Engineer: Our target is Cas2, the CRISPR-associated endoribonuclease, from the PVC group of bacteria. The binder is a nanobody, and both chains are numbered sequentially from their first residue.
Target sequence: MRRCYLVCYDIRDPKRLRRVHKVLKGYGEAWQLSVFFCVLQDIDRVRLQSELEEQMNLSEDQAVILDLGASEQEARKAATVIGHSLPEQYGGVVVV
Starting design: QVQLQESGGGLVQAGGSLRLSCAASGRTNSDTIYGWFRKAPGKEREFVAAIIVRVDRTYYADSVKGRFAFSRDNAKNTVYLQMNSLKPEDTAVYYCVAIVFGEEYGGGPGVGIYWGQGTQVTVSS

Folding the sequences together gives this model.
Amino acid sequence: MRRCYLVCYDIRDPKRLRRVHKVLKGYGEAWQLSVFFCVLQDIDRVRLQSELEEQMNLSEDQAVILDLGASEQEARKAATVIGHSLPEQYGGVVVV
Amino acid sequence: QVQLQESGGGLVQAGGSLRLSCAASGRTNSDTIYGWFRKAPGKEREFVAAIIVRVDRTYYADSVKGRFAFSRDNAKNTVYLQMNSLKPEDTAVYYCVAIVFGEEYGGGPGVGIYWGQGTQVTVSS
């Protein structure tokens, strides 16, 4: 069963931050720096957690996964105010 | 920086109620997300509930939906978790978390993540 997750992370090292971001790009969409929205089945959520832990220094870094439920419509309501900002060029590549 | 101080845990019989409090100091913006997680023996820390302050929206794990209610008191800078119809499987240490957003907050862009020390909830059968 698929559920919506908000993944928020605080990574203290720039190299690890890039690697964490790369992992999350394979699972969901960036809402802003250090925040991803992911729609995942249980096995993929478990896999994501393991892959994040592999890139993190657990003594310095943190990641929190919030369960926003099964309704994508309701979960996306979280995006309207928390600084969610899709690039103005939807469907294009964003160079940051 | 944000410091979180939890209270309200204790021993309660199944079917009973408790209200957890989490007092925040140092909060600086309206984009903060507050959450509750819990850790039971032999289990990983699991999500319980979250409130997204700016839109006043709450989200709950399926296991607590309809029984737990998240609320806040802006004047006291405090969030609450009202726990009703408690079950033995709700026994855990409950942790409050604050996720603070902002481009200049917390020493860098992105988010700051702050945890409380935890409060024990024990539900006897």
How does the starting design sit?

Analyst: These effects all come from computed structures, judged at the modelled interface; nothing here is measured. In the starting model, CDR1 and CDR2 cover a greasy patch and a nearby helix: I33 meets target L66 and I82, I52 meets A78, and R54 and V55 meet V81. Y59 lies on L68 and its side chain hydrogen-bonds to the backbone of E74. In CDR3, I99 fills in against C8, V64 and L66, F101 against Q32 and V35, and I113 against Y9, D10, Q62 and V64. At the edges, D62 forms a salt bridge with R3, and E44 and W115 hydrogen-bond to Q49 and Q62.

Engineer: I need a binder at least as good as the working design. Does the V111T variant clear that bar?

Analyst: No, it is predicted to fall far short, so the working design stays. V111, in CDR3, only grazes target Y9, D10, S34 and V35, and T111 gives no pose reliable enough to read. The change adds polarity at similar size, but such light contacts don't explain so large a loss.

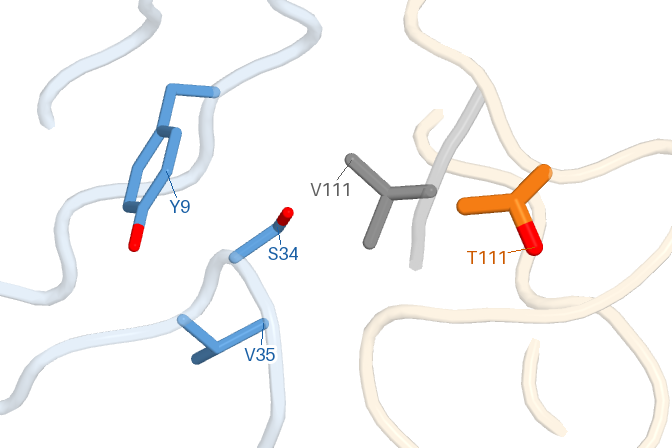
Close-up of V111T, with the old binder side chain gray, the new one orange, and target residues Y9, S34 and V35 blue. These views use one predicted model apiece and draw its polar contacts as dashes; the text counts only contacts that most of the models share.

Engineer: Next step: D31G+I33V+I113L. Is this variant predicted to retain less affinity for the target than the working design?

Analyst: Yes, much less, and the working design is kept. D31 merely brushes V81 and I82, but I33 rests on L66 and I82, and I113 on Y9, D10, Q62 and V64, with a backbone hydrogen bond to Q62. The new model is too uncertain to show what replaces them. I infer that reshaping closely packed isoleucines is costly, though the three changes can't be separated.

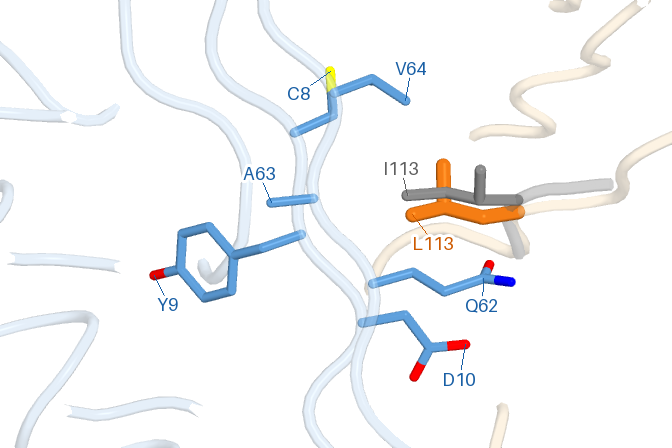
Close-up of I113L in the binder, with target residues C8, Y9, D10, Q62, A63 and V64.

Engineer: What happens to predicted affinity when I33A+P109E+G110I is introduced?

Analyst: It falls sharply, and the working design stands. I33 loses most of its side chain at L66 and I82, P109 gives up a greasy contact with L33 for a negative charge, and G110, which lightly touches L33 and S34, gains bulk. No trustworthy pose emerges. A charge facing L33 is a plausible problem, but any of the three could be responsible.

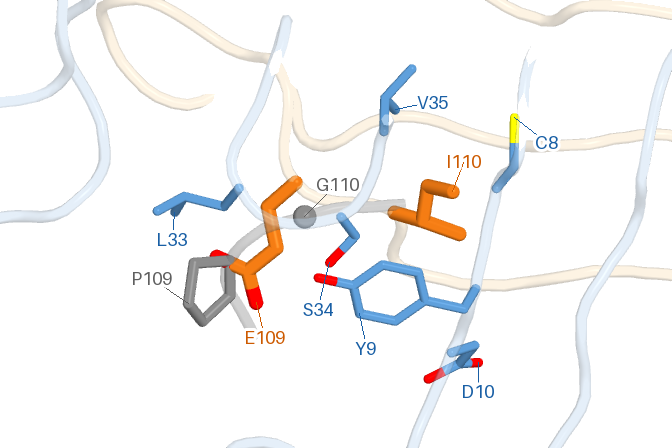
Close-up of G110I and P109E in the binder, with target residues C8, Y9, D10, L33, S34 and V35.

Engineer: Following Y59I+I99T, how does the binder compare with the working design in its predicted binding?

Analyst: It binds far worse, so neither change is carried forward. Y59 in CDR2 lies on L68 and hydrogen-bonds to the backbone of E74; isoleucine has no group to make that bond. I99 in CDR3 packs against C8, V64 and L66, where threonine is more polar. The likely reason is poorer chemistry at one or both sites, but the placement is too unsure to say which.

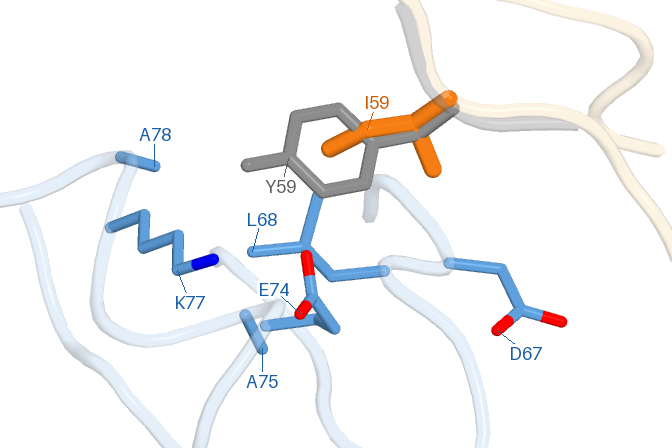
Close-up of Y59I in the binder, with target residues D67, L68, E74, A75, K77 and A78.

Engineer: How does the F101L variant stack up against the working design on predicted binding?

Analyst: Ahead of it, so F101L joins the working design. This CDR3 residue trades packing on Q32 and V35 for packing on I82. I infer that the smaller, still greasy leucine suits this spot, and since it is the only change, the gain belongs to it.

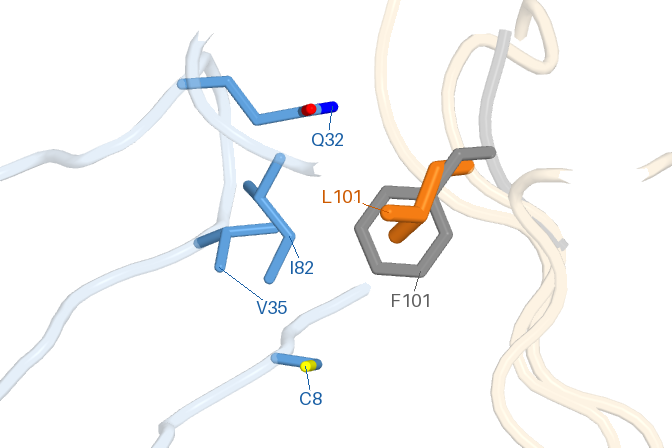
Close-up of F101L in the binder, with target residues C8, Q32, V35 and I82.

Engineer: I still need something at least as good as the working design. Does the D31F+Y105F variant clear that bar?

Analyst: Yes, it is predicted to match it, but with no gain the working design stays as it is. D31 in CDR1 only skims V81, and Y105 in CDR3 only skims D10 and R12; neither phenylalanine keeps a steady contact. Probably there was little to lose at either place.

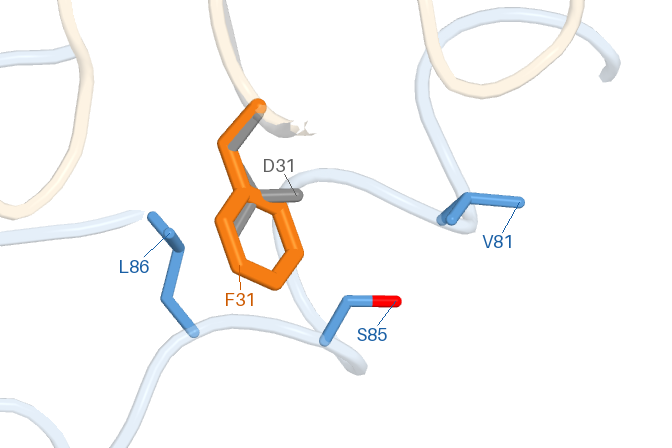
Close-up of D31F in the binder, with target residues V81, S85 and L86.

Engineer: Does I52M+Y59R+Y105W retain less predicted affinity than the working design?

Analyst: Yes, far less, and the working design is unchanged. I52 packs on A78, Y59 holds L68 and the backbone of E74, and Y105 is peripheral. The model can't place the variant dependably. My inference is that a charged arginine is a poor stand-in for an aromatic ring on L68, but the trio doesn't isolate it.

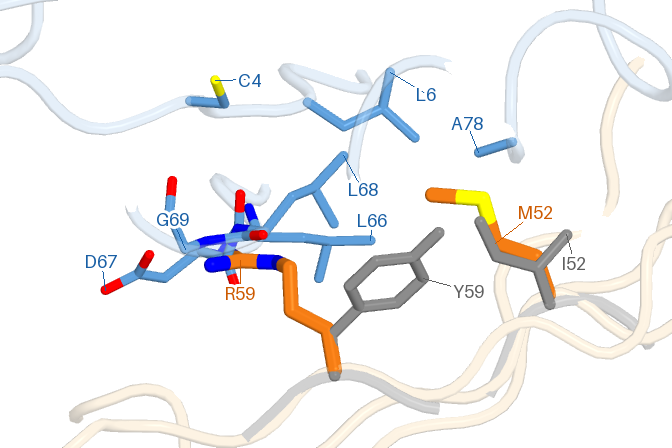
Close-up of Y59R and I52M in the binder, with target residues C4, L6, L66, D67, L68, G69 and A78.

Engineer: What happens to predicted affinity with I33Y+Y59F+I99N?

Analyst: It drops steeply, so all three are set aside. I33 packs on L66, and I99 on C8, V64 and L66. Y59F keeps the ring but removes the hydroxyl that can bond to the backbone of E74. A polar asparagine among those greasy neighbors is a likely fault, though again the changes are pooled and the pose is unreliable.

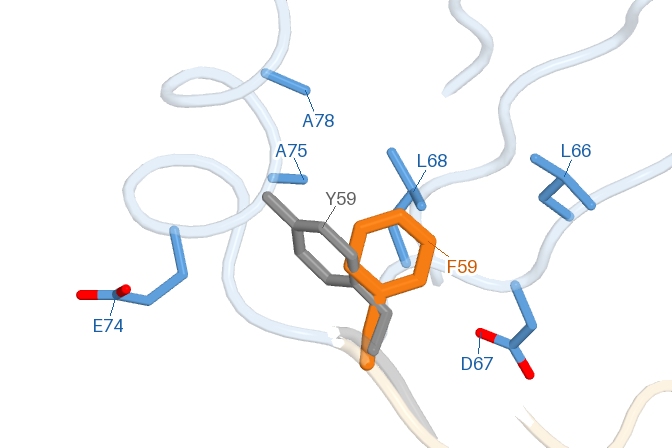
Close-up of Y59F in the binder, with target residues L66, D67, L68, E74, A75 and A78.

Engineer: Following G107R, how does the binder compare with the working design in predicted binding?

Analyst: Much worse, and the working design stays. G107, in CDR3, has no steady contact with the target, and R107 has no dependable placement. The contacts therefore offer no explanation.

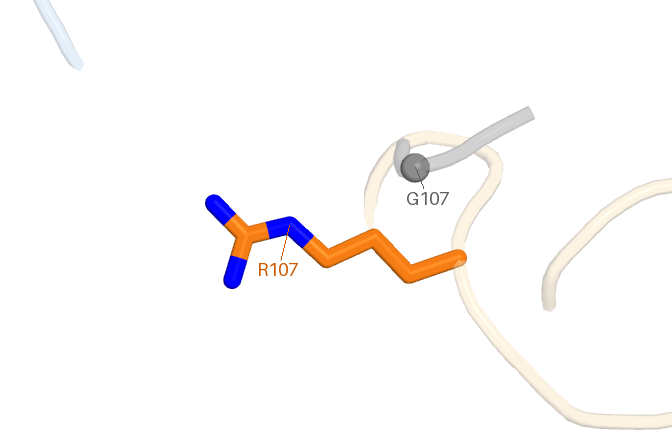
Close-up of G107R in the binder, with no target residue near enough to be drawn.

Engineer: How does I52H+R54Q+Y105S stack up against the working design on predicted binding?

Analyst: Far behind it, so nothing is carried forward. The binder adopts a different pose: H52 hydrogen-bonds to S50 instead of packing on A78, while Q54 and S105 find no steady partner. Swapping a greasy side chain for a polar one at 52 may favor that move, but the other two changes could contribute.

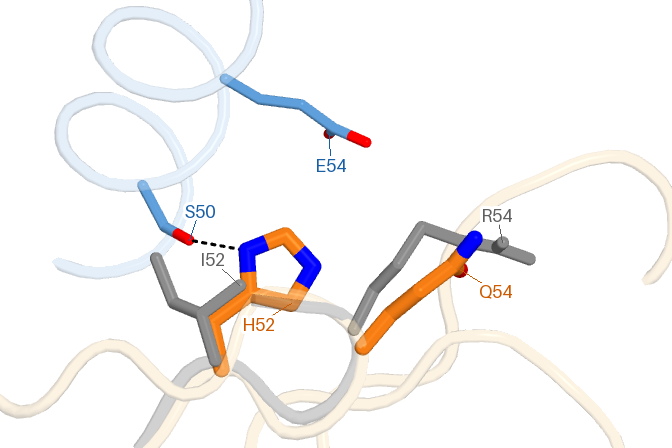
Close-up of I52H and R54Q in the binder, with target residues S50 and E54.

Engineer: Does I52F+R54S clear the bar of being at least as good as the working design?

Analyst: Yes, it is predicted to surpass it, and both changes are adopted. I52 reached only A78; F52 packs on L6, L68, A78 and I82. S54 still packs on V81, as R54 did. The larger aromatic ring covering more of the greasy patch is the likely source, though the pair was tested together.

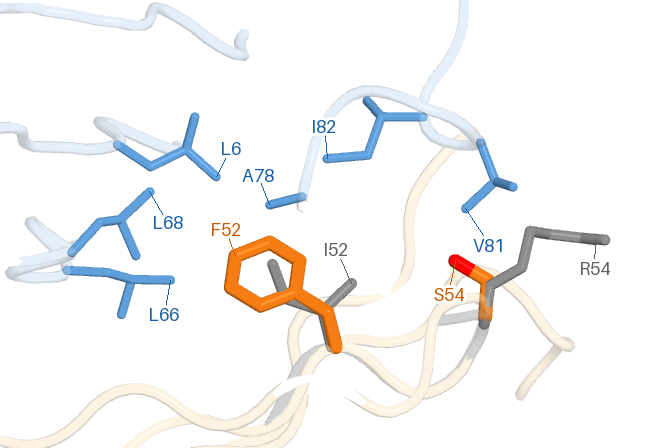
Close-up of I52F and R54S in the binder, with target residues L6, L66, L68, A78, V81 and I82.

Engineer: Does F52Y+Y59F+G108D retain less predicted affinity than the working design?

Analyst: Yes, far less, so the working design holds. Y52 keeps all four of F52's contacts. F59 still packs on L68 and A78 but loses A75 and the hydrogen bond to the backbone of E74, and D108 loses a faint touch on L33. The missing bond is a reasonable suspect, not a proven one.

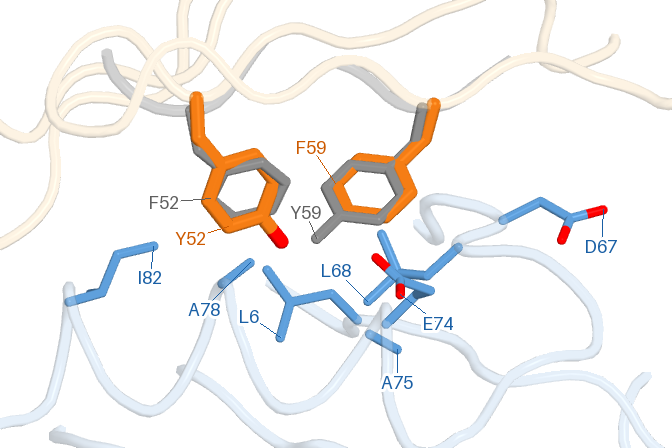
Close-up of F52Y and Y59F in the binder, with target residues L6, D67, L68, E74, A75, A78 and I82.

Engineer: What happens to predicted affinity when V55T+Y105T+G107R goes in?

Analyst: It rises, and all three changes enter the working design. V55 packed on V81; the T55 side chain hydrogen-bonds to the backbone of A78. R107 now packs on R12, while T105 and I113 both lose contact with D10. The new bond at 55 may help, but the gain belongs to the trio. G107R alone did badly in an earlier background, and the contacts don't explain the difference.

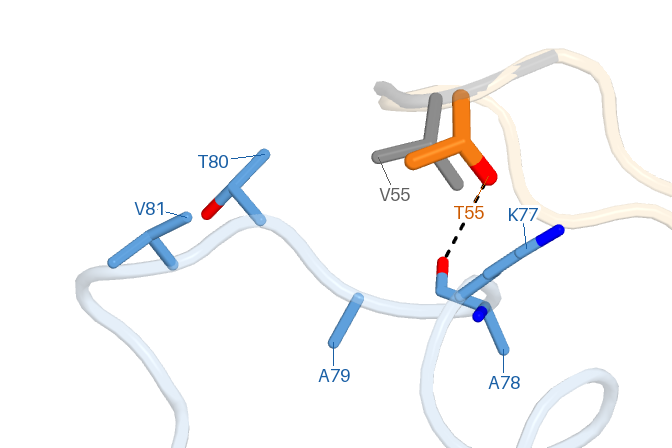
Close-up of V55T in the binder, with target residues K77, A78, A79, T80 and V81.

Engineer: Following I113Y, how does the binder compare with the working design in predicted binding?

Analyst: Far worse, and I113 stays. This CDR3 isoleucine packs on Y9, Q62 and V64 while its backbone hydrogen-bonds to Q62. With tyrosine there, no pose can be trusted. Excess bulk is the likely reason.

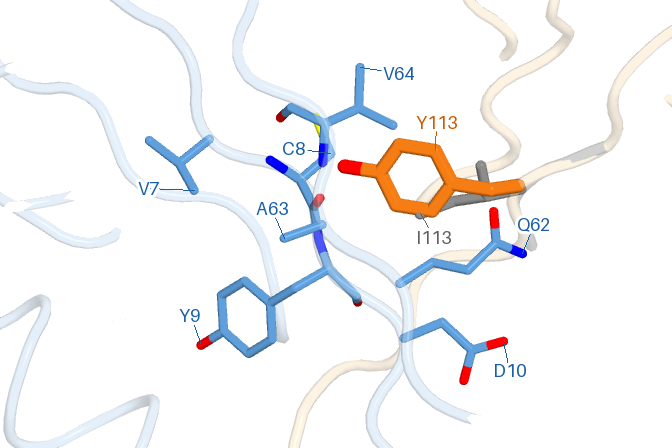
Close-up of I113Y in the binder, with target residues V7, C8, Y9, D10, Q62, A63 and V64.

Engineer: How does F52L+Y59V+L101F stack up against the working design on predicted binding?

Analyst: Well behind it, so all three are dropped. L52 only grazes A78 and T80, and V59 only D67, losing its packing and its hydrogen bonds to the backbones of E74 and A78. F101 moves from Q32 to C8 and V35. Elsewhere F47 leaves D67 and R57 leaves K77. Smaller side chains at 52 and 59 probably cover too little, though the shares can't be split.

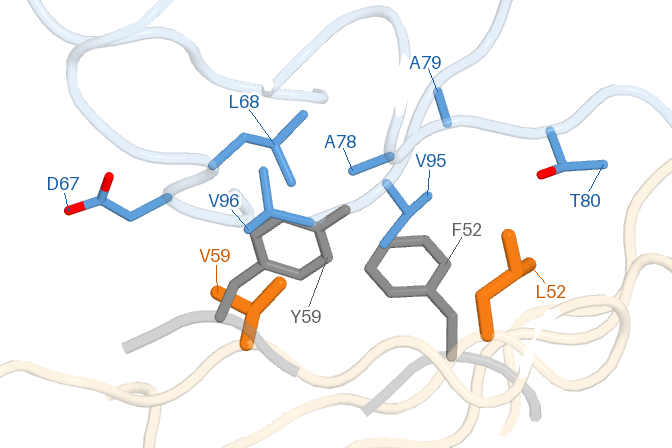
Close-up of Y59V and F52L in the binder, with target residues D67, L68, A78, A79, T80, V95 and V96.

Engineer: Does S54R clear the bar set by the working design?

Analyst: No, it is predicted to fall short, clearly though not drastically, so S54 remains. S54 lightly touches A78 and T80; R54 packs on V81, but E44 loses its hydrogen bond to Q49. A long, charged side chain is probably a poor match for greasy V81.

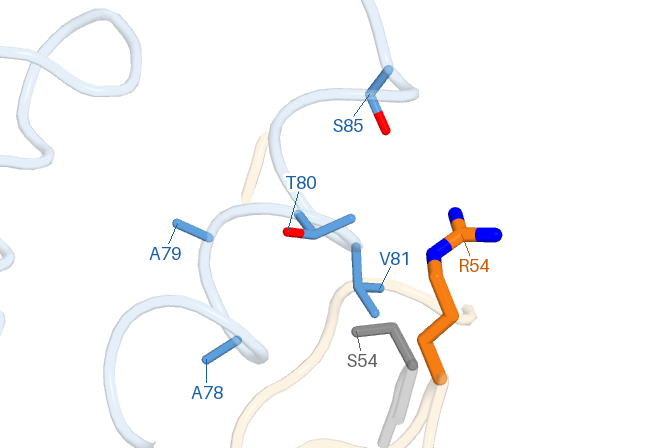
Close-up of S54R in the binder, with target residues A78, A79, T80, V81 and S85.

Engineer: Does Y59R+L101M retain less predicted affinity than the working design?

Analyst: Yes, it retains less, and the working design stays. R59 still packs on L68 and A78 and hydrogen-bonds to the backbone of L68, but gives up A75 and the bonds to the backbones of E74 and A78. M101 swaps Q32 for V35 and I82. F52 gains A79 but loses L6. Losing the aromatic ring at 59 may matter most, but the pair leaves that open.

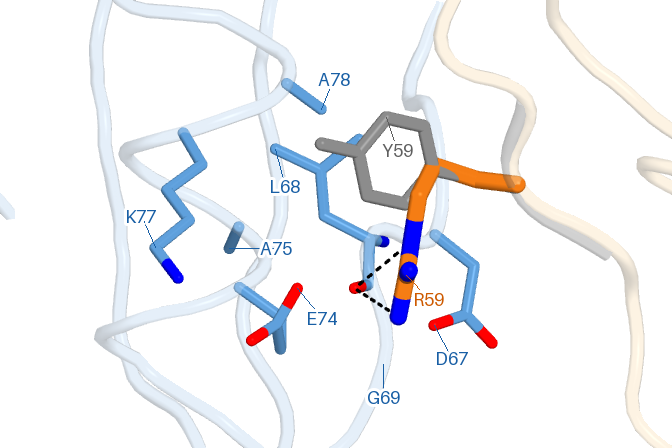
Close-up of Y59R in the binder, with target residues D67, L68, G69, E74, A75, K77 and A78.

Engineer: What happens to predicted affinity with F52I+T55V+R107G?

Analyst: It falls, by a plain margin, so none is kept. I52 packs only on A78, without L6 and L68. V55 loses the hydrogen bond to the backbone of A78, and G107 merely grazes R12 and its neighbors. Less greasy coverage and one fewer bond fit the decline, with no way to rank them.

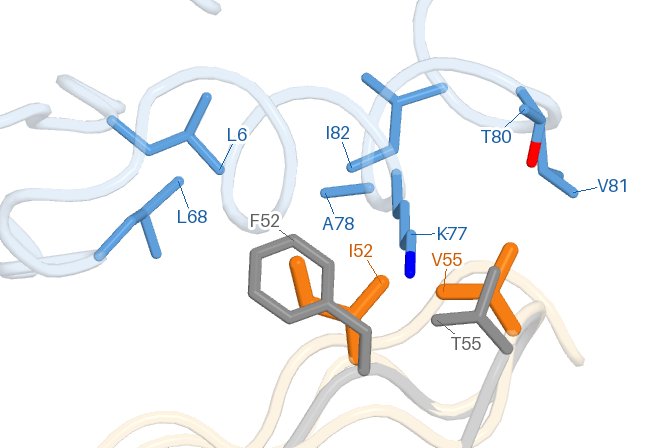
Close-up of F52I and T55V in the binder, with target residues L6, L68, K77, A78, T80, V81 and I82.

Engineer: Following T55V+G102S+V111A, how does the binder compare with the working design in predicted binding?

Analyst: Far worse, so the working design is unchanged. V55 again lacks the bond to A78, S102 touches Q32 as faintly as G102 did, and A111 loses V111's packing on S34. The whole pose shifts. The smaller alanine may leave a gap, but the cause isn't isolated.

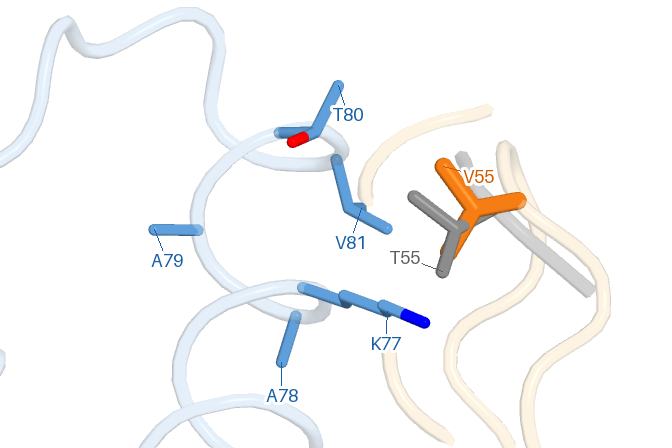
Close-up of T55V in the binder, with target residues K77, A78, A79, T80 and V81.

Engineer: Which design is the overall best, then?

Analyst: The one carrying F101L+I52F+R54S+V55T+Y105T+G107R, predicted to bind far better than the starting design.
Final design: QVQLQESGGGLVQAGGSLRLSCAASGRTNSDTIYGWFRKAPGKEREFVAAIFVSTDRTYYADSVKGRFAFSRDNAKNTVYLQMNSLKPEDTAVYYCVAIVLGEETGRGPGVGIYWGQGTQVTVSS

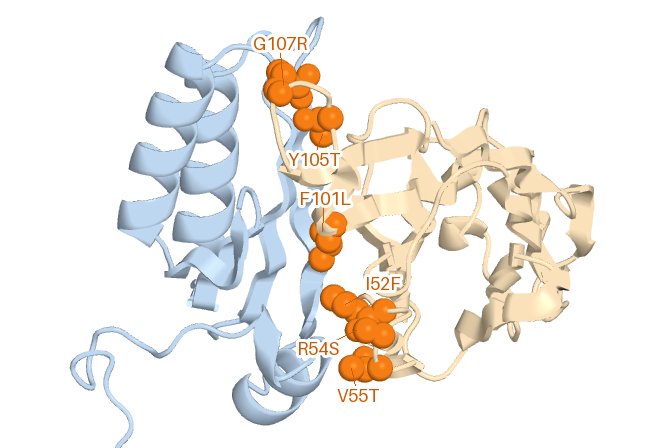
The whole final complex, with the target pale blue, the binder pale orange, and the side chains that differ from the start as orange spheres.

Engineer: What does this target want from a binder?

Analyst: The predictions favor a greasy center with well-placed hydrogen bonds around it. I33, I99 and I113 face the strand residues L66, V64, C8 and Y9. Every replacement tried there lost, but only I113Y was tested alone. At 52, phenylalanine is favored for its reach across L6, L68 and A78; the smaller or more polar alternatives lost, always in company. At 59, keep tyrosine, which combines a ring on L68 with bonds to the helix backbone; its replacements also never appeared alone.

At 101, leucine is favored over phenylalanine, the clearest single gain. At 54, small serine is favored over arginine. At 55, threonine's bond to A78 looks useful, but its evidence is all from combinations. V111 is best left alone: threonine failed there by itself, for reasons the contacts don't show. Position 105 seems more forgiving, and R107 should be trusted only in the final background.

The unchanged residues F37, F47, R57, D62 and W115 also support the modelled interface, with R57 and D62 pairing with target E74 and R3, but no step tests them. Above all, avoid putting polar or charged side chains against the greasy patch, or trimming the residues that cover it.